Side-chain changes in a minibinder against beta-lactamase HcpC

A tyrosine on one helix of the target, beta-lactamase HcpC from Neisseriaceae, offered a binder both an aromatic face and a hydrogen-bonding hydroxyl. The surrounding site was mostly helical, mixing nonpolar patches with acidic and amide side chains. All structures and binding outcomes here were predicted by computer, not measured.

Target sequence: MTEQTEQDLGLIAYQQGDYETAFAEWHKLALNDNPQACHNIAMLYEMGQGVEQDLELAKHWCEQAIKLGLVEAQHHLGYLLLESDPIAALECWQKAAEAGLAQAQYDLGGQYAAGDIIPQDNDTAADWYEEAAMQGHTEAQFHLGVLYANAEQYANARHWWLQAAEQGHELAQFNLQRMKEMGL

Starting binder: MTIEEAAELGEAFLASDDDDEEKRQRLIILLEKAIVRESVKDNRKAFLGGGGGSSSSIAAAAVLVALVLRR

Structure prediction before any mutation:
């Protein structure tokens, strides 16, 4: 058998800072419908690494990765669209969040909590933060605790801050101590 | 408004005897907006390998919680 575990030569080159080689290796794989390689090419175009920066080509290669089933590319496309088409960006994050991607659930929850693009909705924010928090997303656990504390639901805030603190979140640790000092 | 400016406003409120509940809630919202905008910037930089979380974001989050827990 001549088949062996395929080595990601693009990743090896990328980790060495050889971005031109990373592009060449991933571009070969992308032309053969490798969804992760498509997404890697999109990131190189976004950052101008090994190629001249080109956000339209970054979007194109994200869309190819999405077509090939990569949920992370759906979330990434949301970042690429955020400034130019913020509603489309939220739609991208919605799709990635519904597919269970914790970082997308966190990002979407943050948008509802902030109310910059869409009207603020702390209930919807809490729902999305909870989905991410249940997956162990540390910042979602922290910010869900903040939403509960602001609503004076201190037992719920403590529950989520304890989980974030167990993962090393320093402000969650400090907030738990502050609550003890306040008799909460 | 920058995240530093939002944190400064929150700190000034916390240092004062001001107990205006409406102003406190508005500052909480202001800080949440600033923190979320900074988080988006930080997440975009993750592939560049150069960025840790900013000290301004940590300071702003600390001010946010101080406002939230102030009865």

The 71-residue binder met the site with its second and third helices, the second lying against that tyrosine, Tyr79. Each round altered the baseline, meaning the best design so far.

Round 1 combined Arg44→Val and Leu69→Tyr. The arginine had touched target Tyr79 and hydrogen-bonded to its backbone, while the leucine lay against target Arg178, Met179 and Met182. The pair left a weaker predicted binder and was dropped. The variant could not be placed reliably, so contacts offered no explanation.

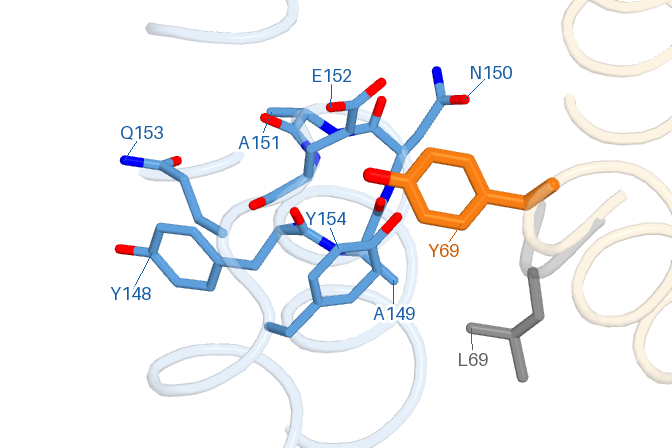
Leu69→Tyr overlaid on the baseline pose, with the old side chain gray, the new one orange and target residues, including Asn150 and Tyr154, blue. Here and below, any dashes link polar atoms that lie close in one sampled model; the description keeps to bonds found in a majority of the models.

Round 2 tried Phe47→Tyr, where the phenylalanine had rested on target Met43. This made predicted binding far stronger and set a new baseline. The tyrosine touched target His39, Glu72, His76 and Tyr79, hydrogen-bonding to His75 and the Glu72 backbone, while binder Arg44 lost its backbone bond. This histidine-rich patch may favor a hydroxyl-bearing residue over a bare ring, though the new bonds were not necessarily the cause.

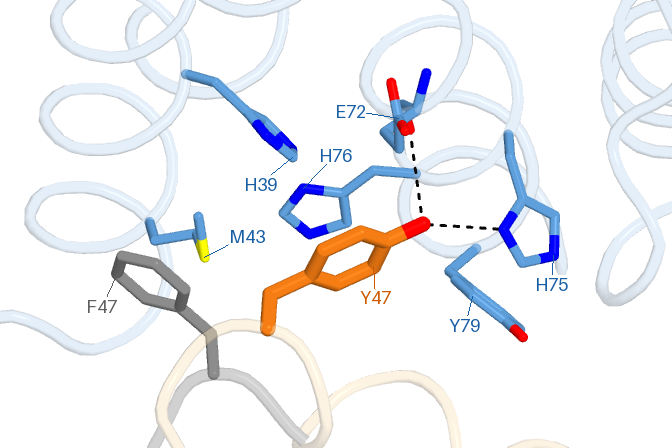
Phe47→Tyr near target His39, Glu72, His75 and His76, with the old binder overlaid on the new pose.

Round 3 paired Ile29→Gln with Gly53→Ile. The isoleucine had grazed target Ala114 and Gln120, and the loop glycine had no steady partner. The variant was expected to bind more strongly, and both changes were kept. Binder Gln29 hydrogen-bonded to the target's Ala114 backbone, and binder Ile53 touched target Glu139. Either could have contributed.

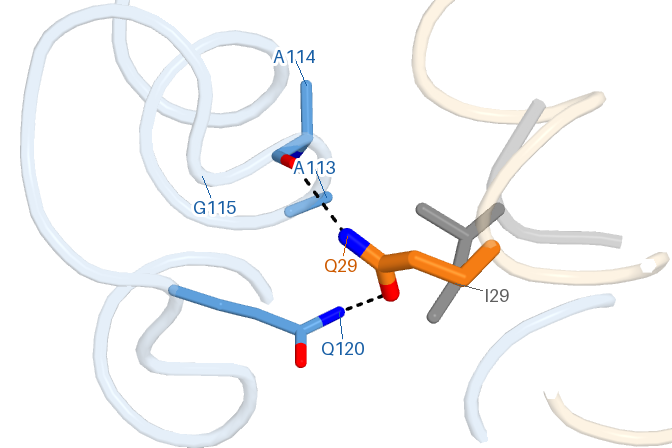
Ile29→Gln beside target Ala114 and Gln120.

Round 4 brought Tyr47→Arg and Val68→Ile. The tyrosine had occupied the target's histidine patch, and the valine sat against target Ala149 and Asn150. Introduced together, they were a large setback for predicted binding and were discarded. No trustworthy pose emerged, and neither change could be blamed alone.

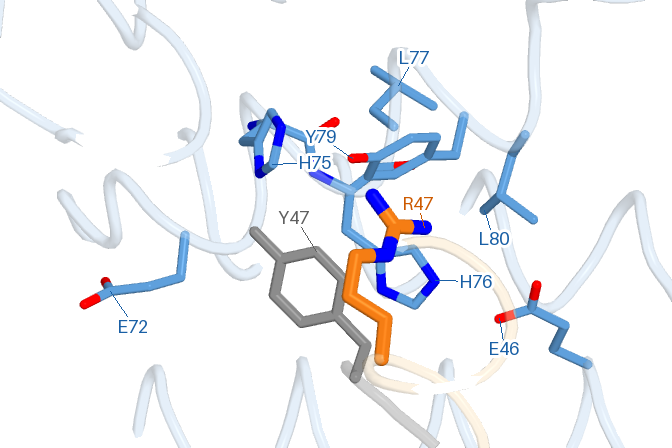
Tyr47→Arg overlaid on the baseline pose near target Glu72, His75, His76 and Tyr79.

Round 5 tested Val65→Asn, at a third-helix position touching target Phe142 and Asn175. After this change the binder showed a loss in predicted affinity, so valine stayed. The asparagine kept both contacts and hydrogen-bonded to Asn175, while binder Leu48 lost touch with target Glu46. Perhaps the bond did not repay the cost of stripping water from a whole amide group.

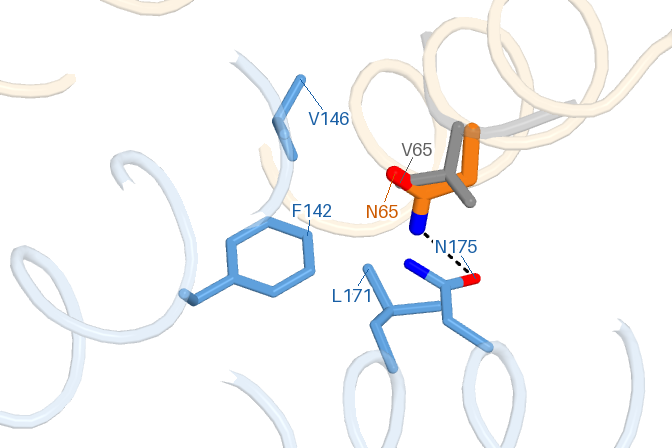
Val65→Asn beside target Phe142 and Asn175.

Round 6 joined Val40→Leu to Arg71→Ala. The valine had contacted target Tyr79 and Leu82, while the terminal arginine had no lasting contact. The predicted advantage went to the baseline. The leucine kept Tyr79 but exchanged Leu82 for target Trp93, and the alanine found no partner. Extra bulk near Tyr79 may have fitted poorly, but the changes were not tested separately.

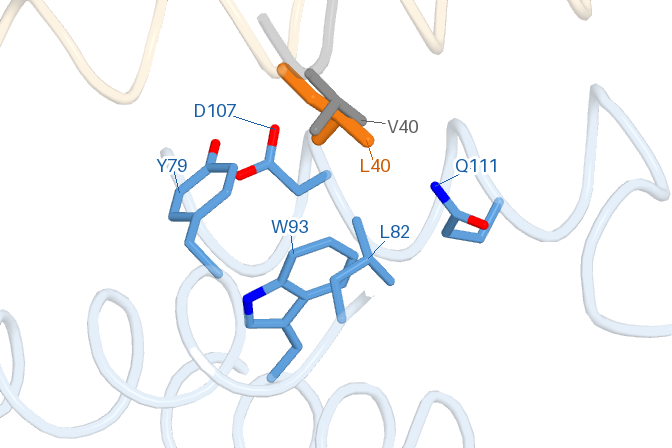
Val40→Leu among target Tyr79, Leu82 and Trp93.

Round 7 made Val68→Thr, where the valine met target Ala149 and Asn150. This left a far weaker predicted binder and was rejected. Threonine kept both contacts, although binder Leu48 again lost target Glu46. Because threonine nearly matches valine in shape, a plausible cost was burying a hydroxyl that had no hydrogen-bond partner.

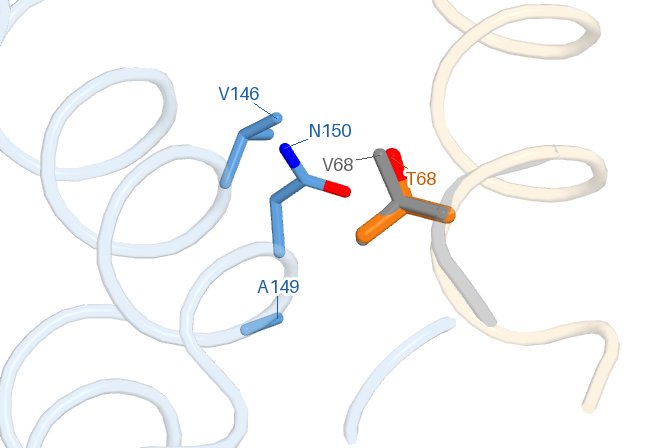
Val68→Thr beside target Val146, Ala149 and Asn150.

Round 8 applied Gln29→Val to the residue bonded to the target's Ala114 backbone. It made modelled binding weaker, and glutamine remained. The valine only brushed target Gln120, while binder Arg71 gained a hydrogen bond to target Tyr154. A nonpolar side chain probably suited the edge of this target loop less well than a polar one.

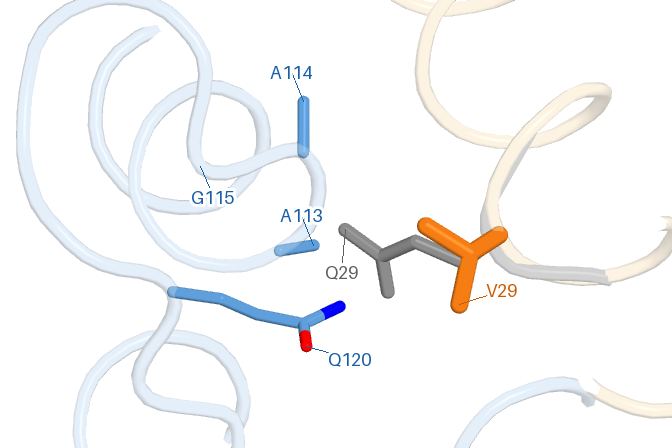
Gln29→Val near target Ala114 and Gln120.

Round 9 tried Leu69→Trp, where the leucine nestled among target Trp161, Arg178, Met179 and Met182. The variant was expected to bind more weakly and was set aside. Tryptophan kept those neighbors, reached target Tyr154 and Leu184, and hydrogen-bonded to target Asn175. These added contacts did not explain the loss, though the large ring may have strained the fit.

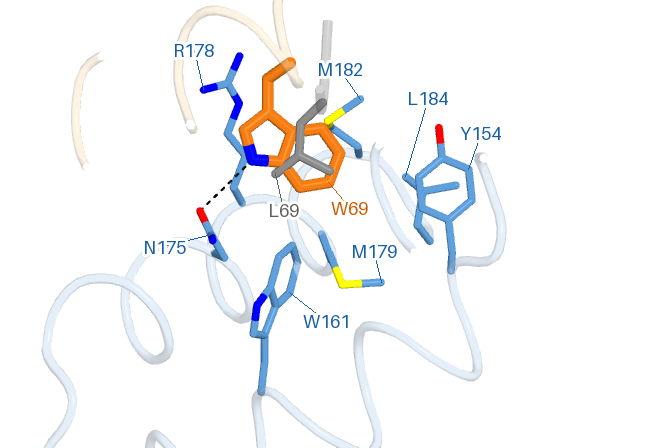
Leu69→Trp among target Tyr154, Trp161, Met179 and Met182.

Round 10 tested Arg44→Val alone. In this baseline the arginine formed a salt bridge with target Glu46 and leaned on target Tyr79. The change was a large setback for predicted binding, so arginine stayed. Valine still touched Tyr79, but the bridge vanished, as did binder Leu48's contact with Glu46. Losing the charge pair was the likeliest cause.

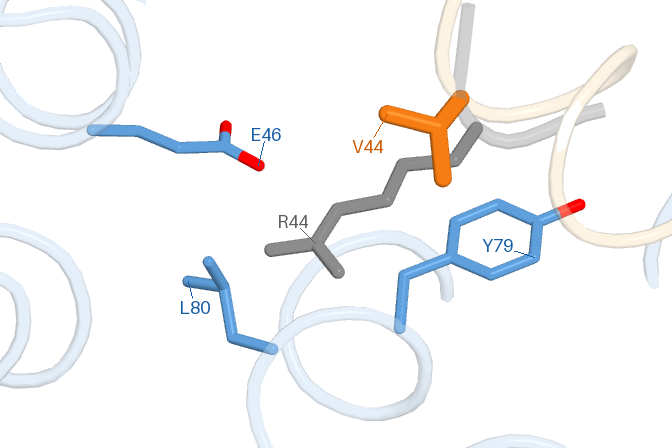
Arg44→Val beside target Glu46 and Tyr79.

Round 11 combined Arg44→Lys, at that same salt bridge, with Leu48→Val, where the leucine touched target Met43, Glu46 and Met47. Afterward the binder showed lower computed affinity, and the baseline stood. The lysine retained only target Tyr79, and the valine only Met47. Both shorter side chains may have lacked reach, since even a positive charge did not preserve the bridge.

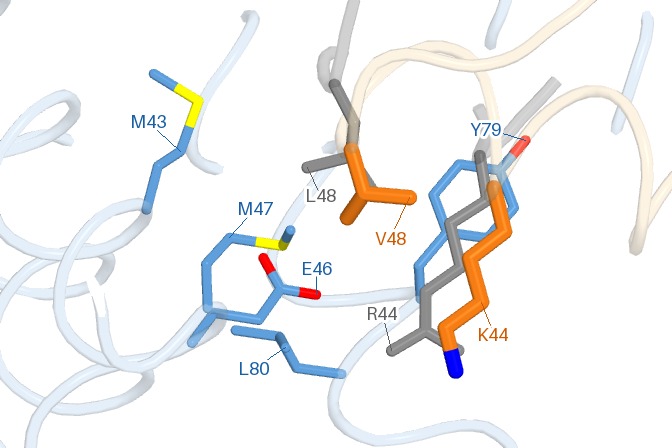
Arg44→Lys and Leu48→Val near target Met43, Glu46, Met47 and Tyr79.

Round 12 made Val65→Ser, replacing the valine against target Phe142 and Asn175. The predicted advantage went to the variant, which became the baseline. Serine gave up Phe142 and hydrogen-bonded to Asn175. Binder Tyr47 gained a bond to the target's His76 backbone, and binder Leu69 reached Asn175. Asparagine had also bonded to Asn175, so serine's smaller size probably mattered. Binder Leu48 lost target Glu46 here too, making that loss a poor explanation for earlier setbacks.

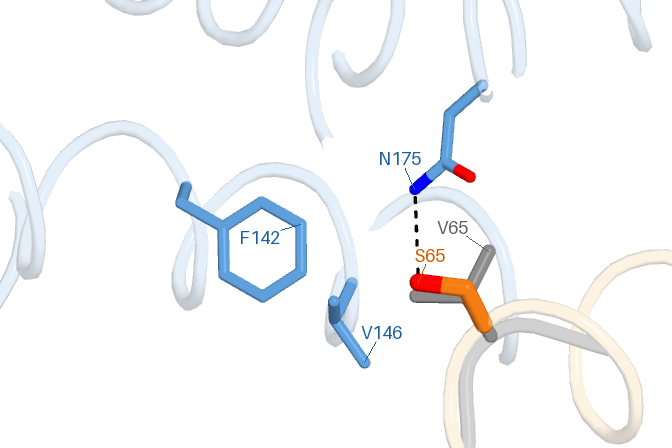
Val65→Ser beside target Phe142, Val146 and Asn175.

Round 13 tried Tyr47→Thr, replacing a ring hydrogen-bonded to target His75 and the Glu72 and His76 backbones. This left an about equally good predicted binder, and tyrosine was retained. Threonine merely skimmed target Met43 and Tyr79, while binder Val40 gained contact with target Leu82. The contacts did not explain the tie, which suggested that tyrosine's network was dispensable in this baseline.

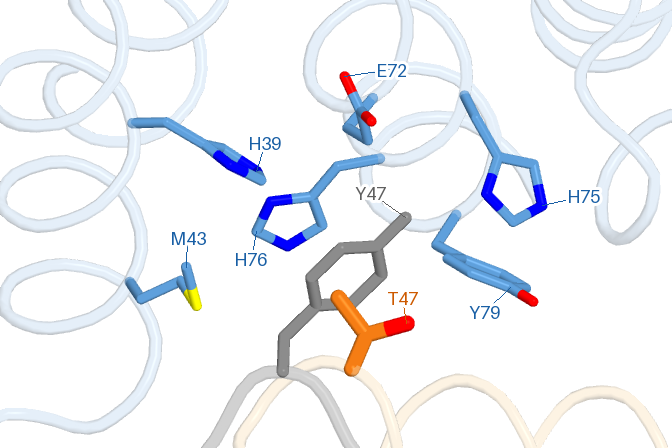
Tyr47→Thr near target Met43, His75, His76 and Tyr79.

Round 14 paired Arg37→Met with Ser65→Val. The arginine had formed a salt bridge with target Asp116, and the serine a hydrogen bond with target Asn175. Together they made predicted binding far weaker and were dropped. Methionine found no stable partner, valine returned to target Phe142 and Asn175, and binder Gln29 and Tyr47 each lost a backbone bond. Binder Lys33 took over the bridge to Asp116. Undoing round 12 presumably cost something, and removing the arginine may have added to it.

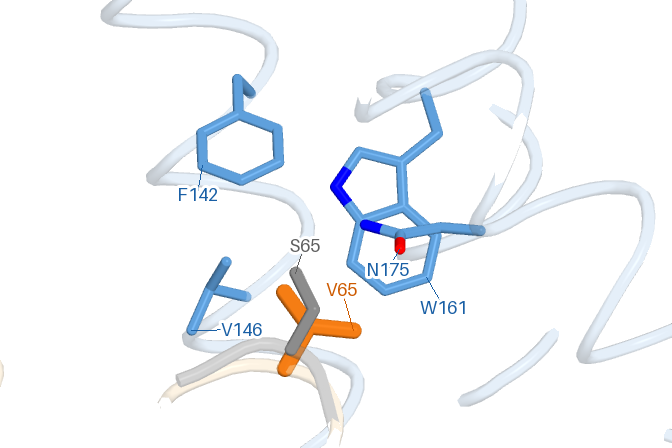
Ser65→Val near target Phe142, Trp161 and Asn175.

Round 15 tested Gln29→Ser, where the glutamine bonded to the target's Ala114 backbone and touched its Gln120. The variant was expected to bind on par with the baseline, which stayed. Serine lost the bond and scarcely reached Gln120, while binder Ile28 settled against target Asn150. Given valine's result, polarity seemed to matter more than that particular bond.

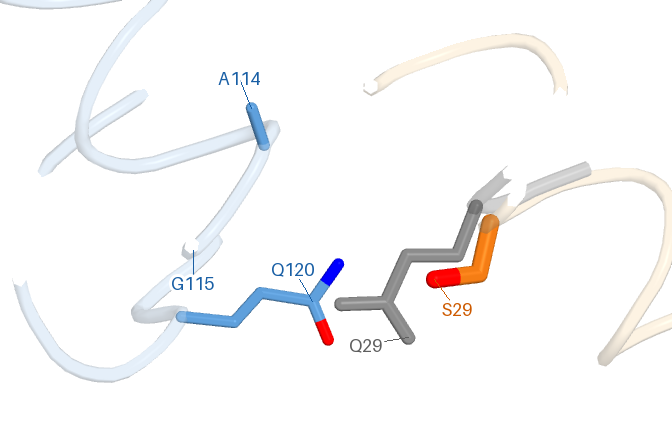
Gln29→Ser beside target Ala114, Gly115 and Gln120.

Round 16 brought Ile28→His and Val36→Gln. The isoleucine had lightly touched target Asn150, and the valine covered target Gly110 and Ala114. The pair was a setback for modelled binding and was not kept. Histidine rested against Asn150, while glutamine held the valine's contacts and hydrogen-bonded to the target's Asp107 backbone. Burying polar groups may have cost more than it returned, though neither change was isolated.

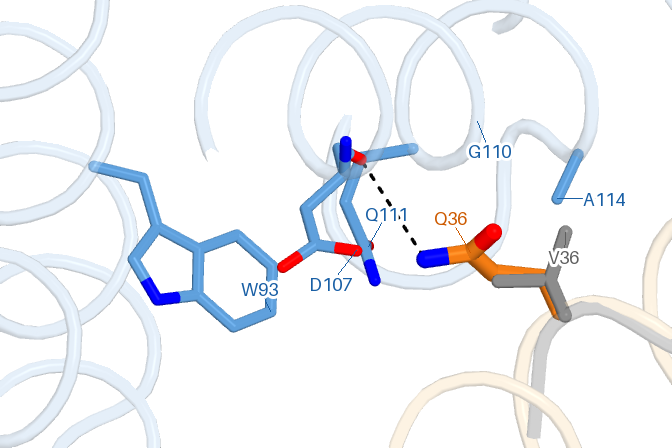
Val36→Gln near target Asp107, Gly110 and Ala114.

Round 17 combined Ser39→Thr and Val68→Arg. The serine had grazed target Tyr106 and Asp107, and the valine lay against target Ala149 and Asn150. After these changes the binder showed a large loss in predicted affinity, and the baseline stood. No dependable pose was obtained. A long, charged residue may not have fitted the valine's place, but threonine's share was unknown.

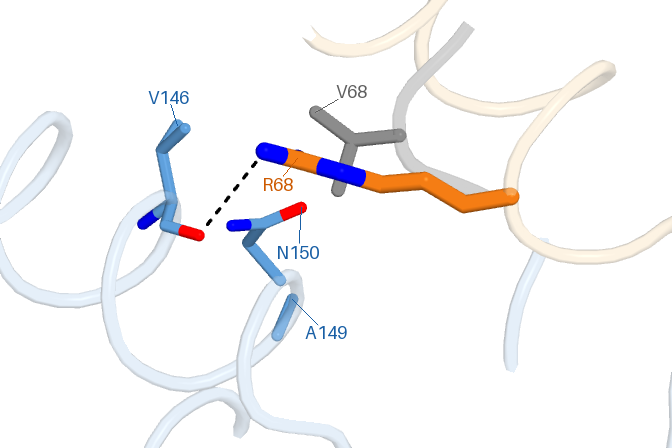
Val68→Arg beside target Val146, Ala149 and Asn150.

The best design was the baseline from round 12, carrying Ile29→Gln, Phe47→Tyr, Gly53→Ile and Val65→Ser. Its interface was confidently modelled, and its predicted binding was far stronger than that of the start.

Final binder: MTIEEAAELGEAFLASDDDDEEKRQRLIQLLEKAIVRESVKDNRKAYLGGGGISSSSIAAAAVLSALVLRR

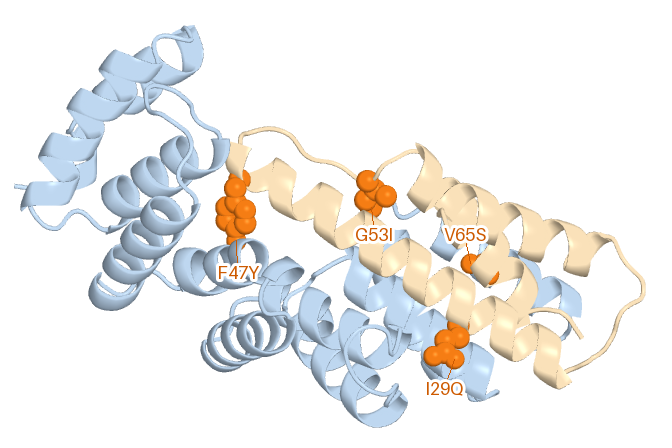
The final complex, with the target pale blue, the binder pale orange and side chains that differ from the start as orange spheres.

On the binder's second helix, the predictions favored arginine at 44, reaching target Glu46, and less certainly at 37, facing target Asp116. Position 47 did much better with tyrosine than phenylalanine, although threonine matched tyrosine. Position 29 preferred a polar residue, glutamine or serine, to valine. Valines at 36 and 40, leucine at 48 and the loop isoleucine at 53 were supported only by paired changes.

On the third helix, the predictions favored a small polar serine at 65 facing target Asn175, a compact nonpolar valine at 68 against target Ala149 and Asn150, and leucine at 69 among the target's methionines. They argued against shortening binder Arg44, placing an amide at 65, making 68 polar or putting a large ring at 69, even where the replacement kept or added contacts.